The target is a plasmid stabilization system protein from Cyclobacteriaceae.

Target sequence: MIFKVKFLPASKGDIDEIFSWYEKQNKIAAKKFLIGLRSKLKYIQKHPLHCQVVYKGIRSILIDKFPYQIHFLVEEDTSLIIVFSITHTSRDPEVWKKRLK

Starting nanobody (VHH), numbered sequentially along the chain: ELQLVESGGGLVQAGGSLTVSCAASGFTFRSRALGWSRQAPGKERELVAGINPRGLAEYADTVKGRFTISRDNAKNTLYLQMNSLKPEDTAMYYCARSIFKLWPEYGDYDYWGQGTQVTVSG

Folding the sequences together gives this model.
């Protein structure tokens, strides 16, 4: 079974901000970030429960070769993955925990 | 009211060229990533090409080298120039706005046009 991905509005903003930051420095790195992000989203869609729970049901996975994590919730009954954030691994967890409601 | 209106579709011979365009209104066109998707009968809709506000373009492998996406921010118009057309390019072509401001090729969209039919014979 393949789960569908939905993004919280704030998580769409995270992706735009990260992409914009890399694009200003190196367009190749910006493309690689998006490729890595898409690859991990596809992984989550196929194996949503494989990723470790890190806080109140929220799961986390690292984007390969980039210092960013995807935080997401799995709704098994509706086969949905809800992406809460894409944030730098060194960032205060409170940034994405505030999005939980 | 947000609108995306495609035009320029038609019948063309294999190996020929065609340009489709998309007139946009109701949003700040120059600040958004947009793209072209297509759907052949009985097939899933697929991304063809996308372009971000800064002109960075991405293409599906099946059209790379033959199709060119462009935008005219002064006219709020998106274009797809299609060269070396093949029968498998036959589809309804849709202009769409990405759910992301800067990532055109993710493949999820919040608005679509009605589509314009491109039919390639031979």
């Amino acid at each position: 079974m393949i789960f569908k991905v939905k993004f919280l509005p704030a998580s769409k903003g995270d992706i735009d901000e990260i992409f914009s930051w890399y694009e200003k420095q190196n367009k190749i790195a910006a493309k690689k970030f998006l490729i890595g992000l898409r690859s991990k989203l596809k992984y989550i869609q196929k194996h949503p429960l494989h990723c470790q729970v890190v806080y109140k049901g929220i799961r986390s996975i690292l984007i390969d070769k980039f210092p960013y994590q995807i935080h997401f919730l799995v709704e098994e009954d509706t086969s949905l993955i809800i992406v809460f954030s894409i944030t730098h691994t060194s960032r205060d967890p409170e940034v994405w925990k505030k999005r939980l409601k | 009211e947000l609108q995306l209106v495609e035009s320029g579709g038609g019948l063309v011979q294999a190996g020929g060229s065609l340009t489709v365009s998309c007139a946009a209104s109701g949003f700040t066109f120059r600040s958004r990533a947009l793209g072209w998707s297509r759907q052949a009968p009985g097939k899933e809709r697929e991304l063809v090409a996308g372009i971000n506000p800064r002109g960075l373009a991405e293409y599906a492998d099946t059209v790379k080298g033959r199709f060119t996406i462009s935008r005219d921010n002064a006219k709020n118009t998106l274009y797809l120039q299609m060269n070396s057309l093949k029968p498998e390019d036959t589809a309804m072509y849709y202009c769409a706005r990405s759910i992301f401001k800067l990532w055109p090729e993710y493949g999820d969209y919040d608005y679509w046009g009605q589509g314009t039919q491109v039919t390639v014979s031979g």

All structures and effects on binding described here are computed predictions, and none has been measured.

## Trial 1: L56Q

The change L56Q, in the binder's CDR2 loop, is predicted to be tolerated, with no clear gain or loss. Leu56 rests against target Lys31, whereas the more polar glutamine only grazes target Glu23 and Lys27. Hydrogen bonds from binder Asn52 to target Glu23 and from binder Arg54 to target Ser20 also disappear, apparently at little cost. The starting nanobody remains the best design so far.

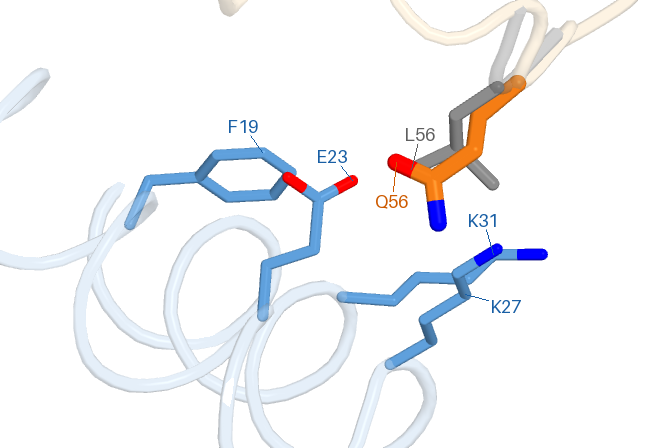
L56Q, with the old side chain in gray, the new one in orange, and target Phe19, Glu23, Lys27 and Lys31 in blue. Only one of the repeated predictions is pictured each time, with dashes for its possible hydrogen bonds; the description keeps to bonds found in a majority of the models.

## Trial 2: L56Q and W103F

Combining L56Q with W103F, in CDR3, is predicted to be severely damaging. Binder Trp103 normally lies against Ile15, Leu34, Leu37 and Arg38, a largely hydrophobic patch on the target's helices. The variant cannot be placed reliably, so its contacts are unknown. Since L56Q alone is tolerated, the smaller ring seems to be a liability in this particular setting.

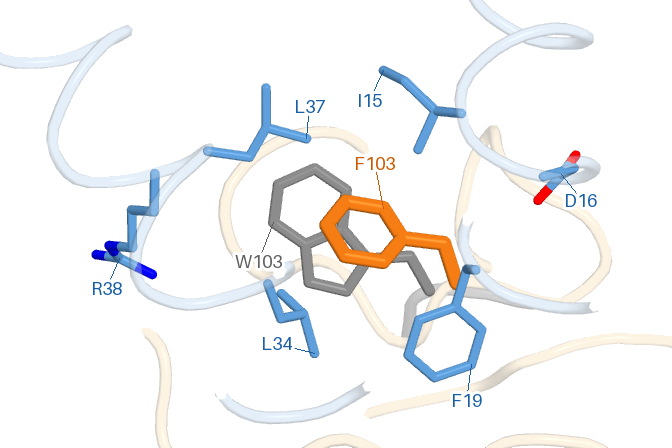
W103F beside target Ile15, Asp16, Phe19, Leu34, Leu37 and Arg38.

## Trial 3: R54S and F100M

R54S in CDR2 and F100M in CDR3 are together predicted to be severely damaging. Binder Arg54 forms a salt bridge with target Glu23 and a hydrogen bond with Ser20, while binder Phe100 sits against target Phe7, Lys12 and Ile15. The pair removes both a charge and an aromatic ring. No dependable binding arrangement emerges, and neither change can be singled out.

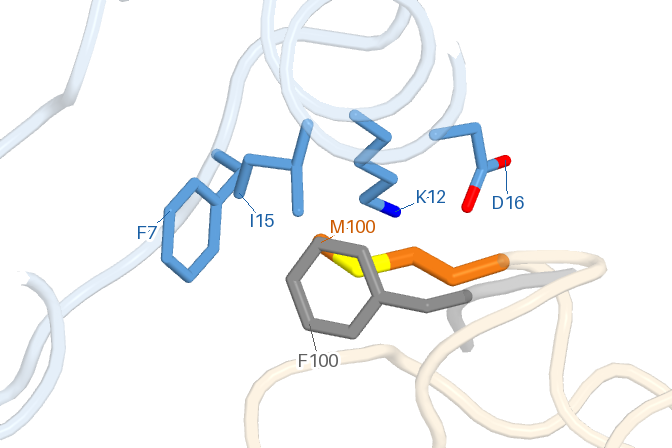
F100M with target Phe7, Lys12, Ile15 and Asp16.

## Trial 4: R54V and W103F

Pairing R54V with W103F is predicted to be advantageous. Binder Phe103 touches the same patch as the tryptophan, while Val54 trades the arginine's polar contacts for packing against target Phe19. The nanobody shifts, bringing its Leu56 onto target Leu34 and Ile35 and its Ala57 backbone into a hydrogen bond with target Arg38. Polar links from binder Asn52, Glu58 and Lys101 to target Glu23, Lys31 and Asp16, respectively, are lost.

Better hydrophobic packing may outweigh those losses. The contrast with trial 2 suggests that the value of Phe103 depends on what CDR2 carries. Both changes enter the best design so far.

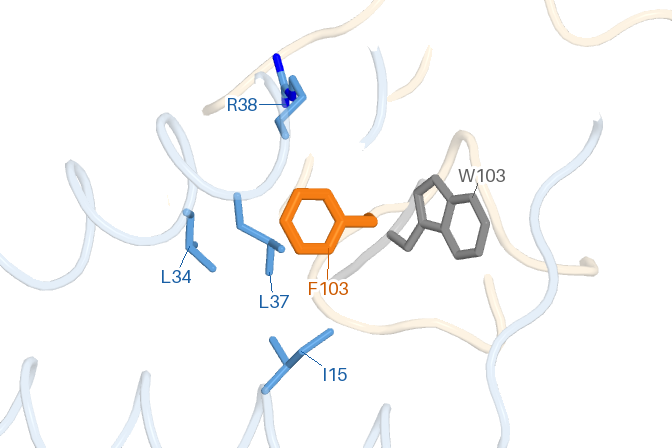
W103F with target Ile15, Leu34, Leu37 and Arg38, the old binder superimposed on the new pose.

## Trial 5: L56I

L56I is predicted to be damaging. The binder's isoleucine still touches target Lys31 and Leu34 but misses Ile35, and the backbone hydrogen bond from binder Ala57 to target Arg38 disappears. Isoleucine is the same size as leucine but branches nearer the backbone, so shape probably explains the difference.

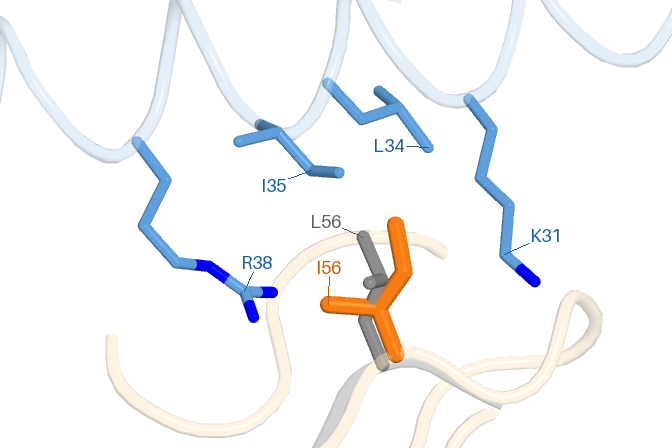
L56I beside target Lys31, Leu34, Ile35 and Arg38.

## Trial 6: F100Y

Adding a hydroxyl through F100Y is predicted to be damaging. The ring keeps target Phe7 and Lys12 but loses Ile15, and binder Phe103 comes away from target Leu34 and Arg38. New contacts, from binder Val54 to target Lys31 and binder Asp108 to target Lys6, do not compensate. Accommodating the polar tip may unsettle the packing of CDR3.

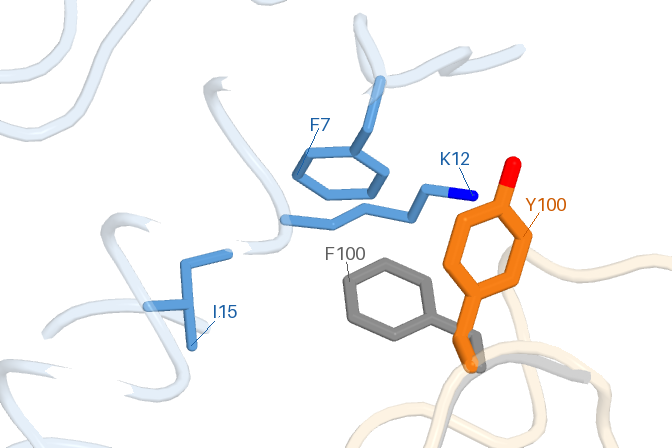
F100Y with target Phe7, Lys12 and Ile15.

## Trial 7: E58Q and F103D

E58Q in CDR2, made together with F103D, is predicted to be severely damaging. In the best design so far, binder Glu58 forms salt bridges with target Arg38 and Lys42, which neutral glutamine cannot do. Aspartate, meanwhile, puts a short, charged side chain where Phe103 covers the target's hydrophobic patch. Either could hurt, and the variant has no reliable modelled position to examine.

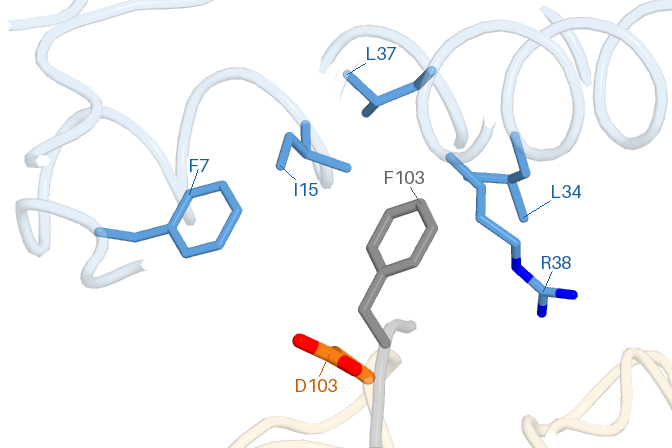
F103D with target Phe7, Ile15, Leu34, Leu37 and Arg38, the variant superimposed on the earlier design's pose.

## Trial 8: L56Q

L56Q, now made in a binder carrying Val54 and Phe103, is predicted to be advantageous. Leucine only packs against target Lys31, Leu34 and Ile35, whereas glutamine keeps Leu34 and hydrogen bonds to Arg38 and the backbone of Lys31. Target Arg38 also exchanges its bond to the binder's Ala57 backbone for one to the Leu102 backbone. Binder Glu58 gains packing against that arginine, and Val54 against target Lys31.

The same change makes little difference in trial 1, so the shifted arrangement has probably brought partners within reach of the amide. Gln56 is carried forward.

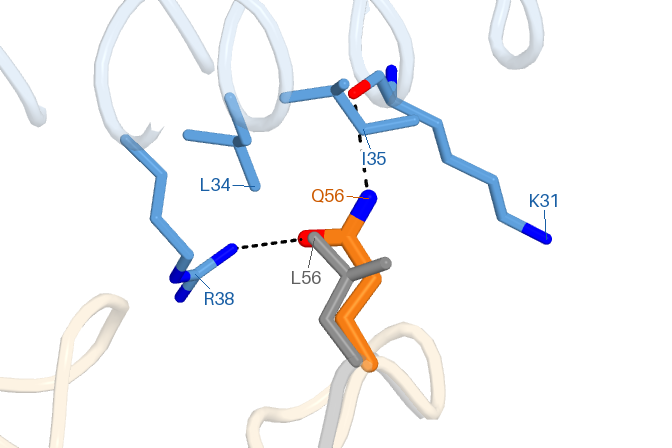
L56Q beside target Lys31, Leu34, Ile35 and Arg38.

## Trial 9: P53I

In CDR2, P53I is predicted to be advantageous. Neither proline nor isoleucine makes lasting contact with the target, so direct contacts do not explain the result. Elsewhere, binder Phe103 reaches target Leu41, and binder Asp108 gains a salt bridge with target Lys12. Removing proline's backbone constraint may let the loops settle differently. Ile53 joins the best design so far.

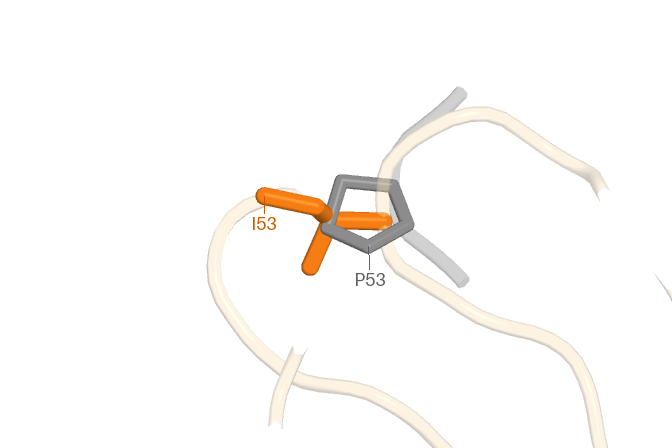
P53I, with no target residue near enough to be drawn.

## Trial 10: Y106W

Enlarging a CDR3 ring with Y106W is predicted to be damaging. Binder Tyr106 lies against target Val5 and Phe7 on a strand and Leu41 and Gln45 on a helix, and hydrogen bonds to Gln45. Tryptophan gives up Gln45 while reaching Arg38 and Lys42. Binder Phe100, Phe103 and Asp108 also lose target Ile15, Leu41 and Lys12, respectively, suggesting that the bulkier ring disturbs its neighbours.

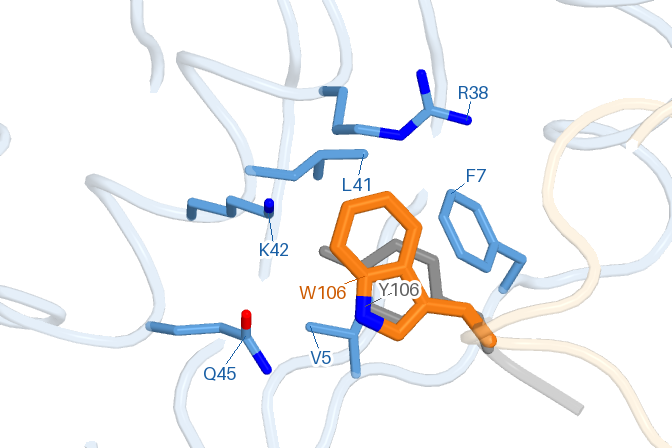
Y106W with target Val5, Phe7, Arg38, Leu41, Lys42 and Gln45.

## Trial 11: Y106F

Y106F, which removes only the hydroxyl, is predicted to be damaging. Phenylalanine keeps the tyrosine's packing partners but cannot hydrogen bond to target Gln45, and binder Phe103 loses target Leu41. Compare trial 6: a hydroxyl seems useful at binder position 106, where it has a partner, and unhelpful at position 100, where it finds none.

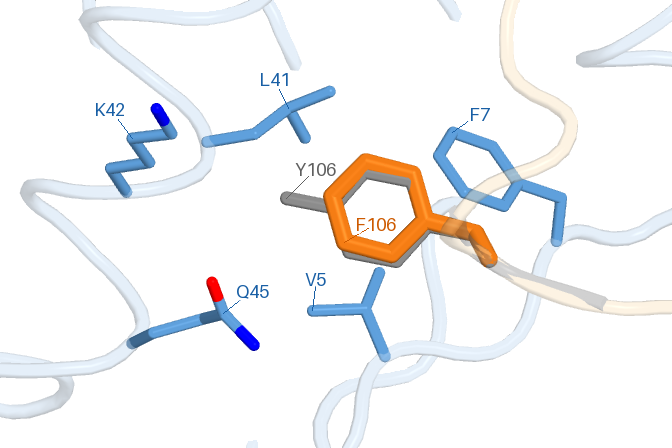
Y106F with target Val5, Phe7, Leu41, Lys42 and Gln45.

## Trial 12: E105D

The CDR3 change E105D is predicted to be severely damaging. Binder Glu105 both lies against target Arg38 and forms a salt bridge with it. Aspartate, shorter by one carbon, keeps only the bridge. Binder Leu102 loses its backbone bond to that arginine, and binder Gln56 loses target Lys31 and Leu34, although Val54 picks up Leu34. Charge alone appears insufficient, and glutamate's length may allow the surrounding contacts to form together.

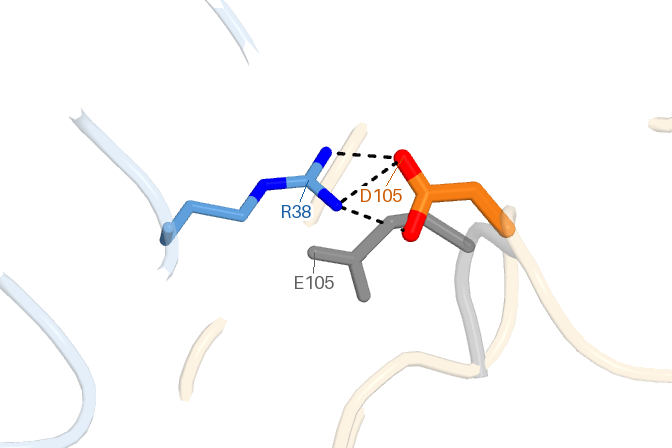
E105D beside target Arg38.

## Trial 13: Y106D

Replacing a ring with an acid through Y106D is predicted to be damaging. Aspartate holds none of the tyrosine's contacts, and the nanobody shifts. Binder Ile53, Val54 and Phe100 gain target Phe19, Leu34 and Asp16, respectively, but Val54 and Gln56 let go of target Lys31, and Gln56 also loses Leu34. A small charged group seems poorly suited to the mostly nonpolar surface that tyrosine covers.

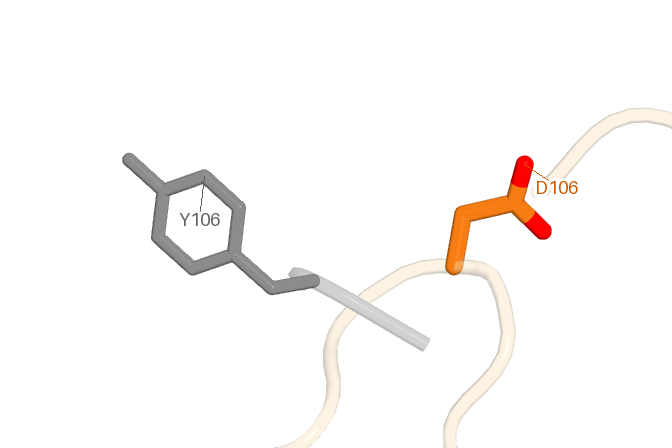
Y106D, with the old binder superimposed on the new pose and no target residue near enough to be drawn.

## Trial 14: E58T and E105D

Together, E58T and E105D are predicted to be severely damaging. Binder Thr58 still touches target Arg38 but forms no salt bridge with it or Lys42, while binder Asp105 retains its bridge without the packing. Binder Gln56 and Leu102 lose their hydrogen bonds to the arginine, and Phe103 loses target Leu41. E105D alone is already very costly, so the threonine's share is unclear.

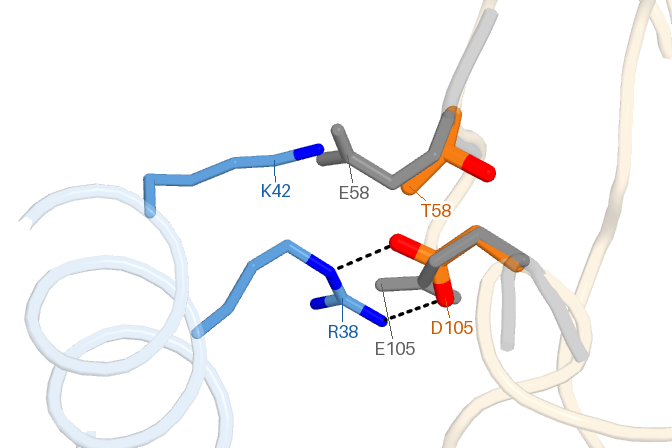
E58T and E105D with target Arg38 and Lys42.

## Trial 15: Q56Y and L102F

Introducing aromatic rings through Q56Y and L102F is predicted to be severely damaging. Binder Tyr56 leans on target Lys31 and Ile35 without the glutamine's hydrogen bonds. In CDR3, Phe102 keeps the leucine's contacts with target Phe19 and Leu34 and adds Ile15 and Asp16, but loses the backbone bond to Arg38. Binder Lys101 gains a salt bridge to target Asp16 as Asp108 loses its own to Lys12. The added packing apparently cannot replace the hydrogen bonds, though neither change is tested alone.

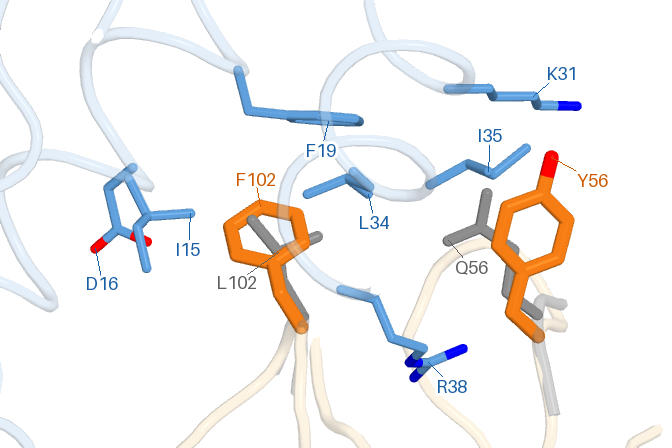
L102F and Q56Y with target Ile15, Asp16, Phe19, Lys31, Leu34, Ile35 and Arg38.

## Trial 16: E58T and K101P

E58T combined with K101P, in CDR3, is predicted to be damaging. Threonine again gives up the salt bridges to target Arg38 and Lys42. Binder Lys101 only brushes target Asp16, and proline makes no lasting contact, while the bridge from binder Asp108 to target Lys12 disappears. Lost charge pairing, a more constrained loop, or both could be responsible.

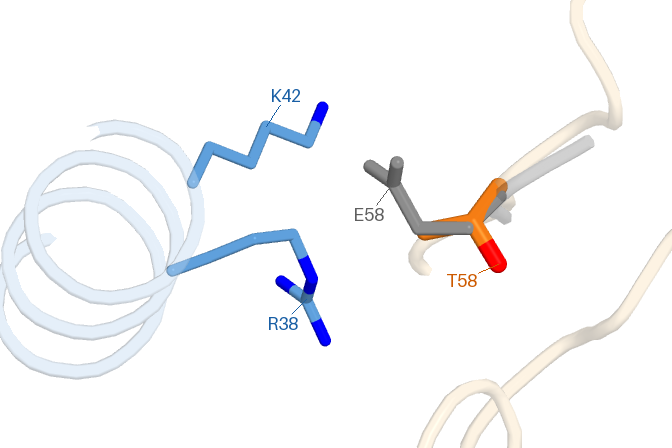
E58T beside target Arg38 and Lys42.

## Trial 17: L102Q

L102Q is predicted to be damaging. Glutamine preserves the contact with target Leu34 and the backbone bond to Arg38, and adds packing with Ile15 and a hydrogen bond to Asp16. It loses target Phe19, however. Burying an amide means stripping water from it, so the new bond may be worth less than leucine's hydrophobic contact.

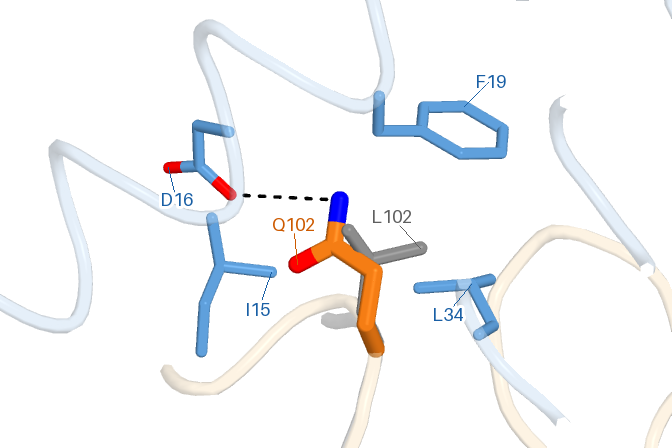
L102Q with target Ile15, Asp16, Phe19 and Leu34.

## Trial 18: Q56L and F103W

Restoring two starting residues with Q56L and F103W is predicted to be severely damaging. Binder Leu56 touches target Ile35 and Arg38 but lacks the amide's hydrogen bonds, and Trp103, despite its size, misses target Ile15 and Leu41. Target Arg38 regains its bond to binder Ala57 but loses the Leu102 backbone bond and the Glu105 salt bridge. Both reversions may contribute, and neither is kept.

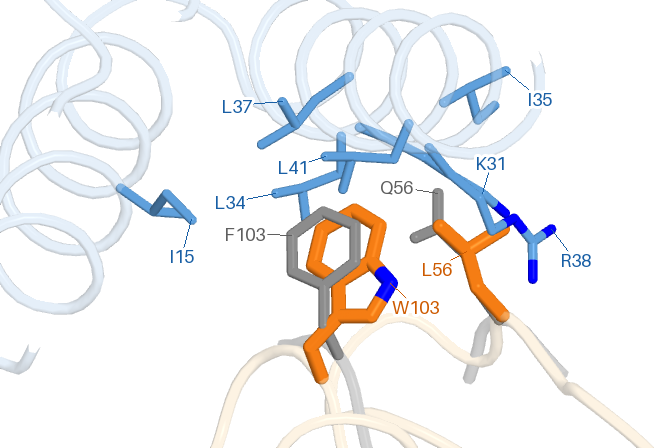
F103W and Q56L with target Ile15, Lys31, Leu34, Ile35, Leu37, Arg38 and Leu41.

## The final design

The best design overall comes from trial 9. It carries P53I, R54V, L56Q and W103F, a combination predicted to be strongly advantageous relative to the start.

Final sequence: ELQLVESGGGLVQAGGSLTVSCAASGFTFRSRALGWSRQAPGKERELVAGINIVGQAEYADTVKGRFTISRDNAKNTLYLQMNSLKPEDTAMYYCARSIFKLFPEYGDYDYWGQGTQVTVSG

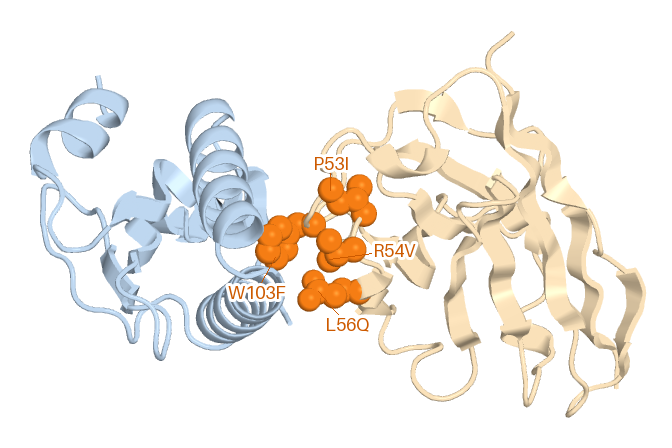
The whole final complex, with the target in pale blue, the binder in pale orange, and side chains that differ from the start as orange spheres.

The predictions favor a binder whose CDR3 covers the target's hydrophobic surface with closely fitting side chains. Binder Phe100 sits on target Phe7, Lys12 and Ile15, Leu102 on Phe19 and Leu34, and Phe103 among Ile15, Leu34, Leu37, Arg38 and Leu41. At binder position 106 they favor tyrosine, whose ring covers target Val5, Phe7 and Leu41 while it hydrogen bonds to Gln45.

They also favor a polar network around target Arg38, built from binder Gln56, Glu58, Glu105 and the Leu102 backbone, although Glu58 is never tested alone. In CDR2, isoleucine is preferred to proline at position 53, and the small hydrophobic Val54 works in company with Phe103.

The changes to avoid, on these predictions, are shortening Glu105, adding polarity at positions 100 or 102, and enlarging Tyr106 or removing its hydroxyl or ring. Paired changes also argue, less directly, against a charge at position 103 and against trading Gln56's hydrogen bonds for nonpolar bulk.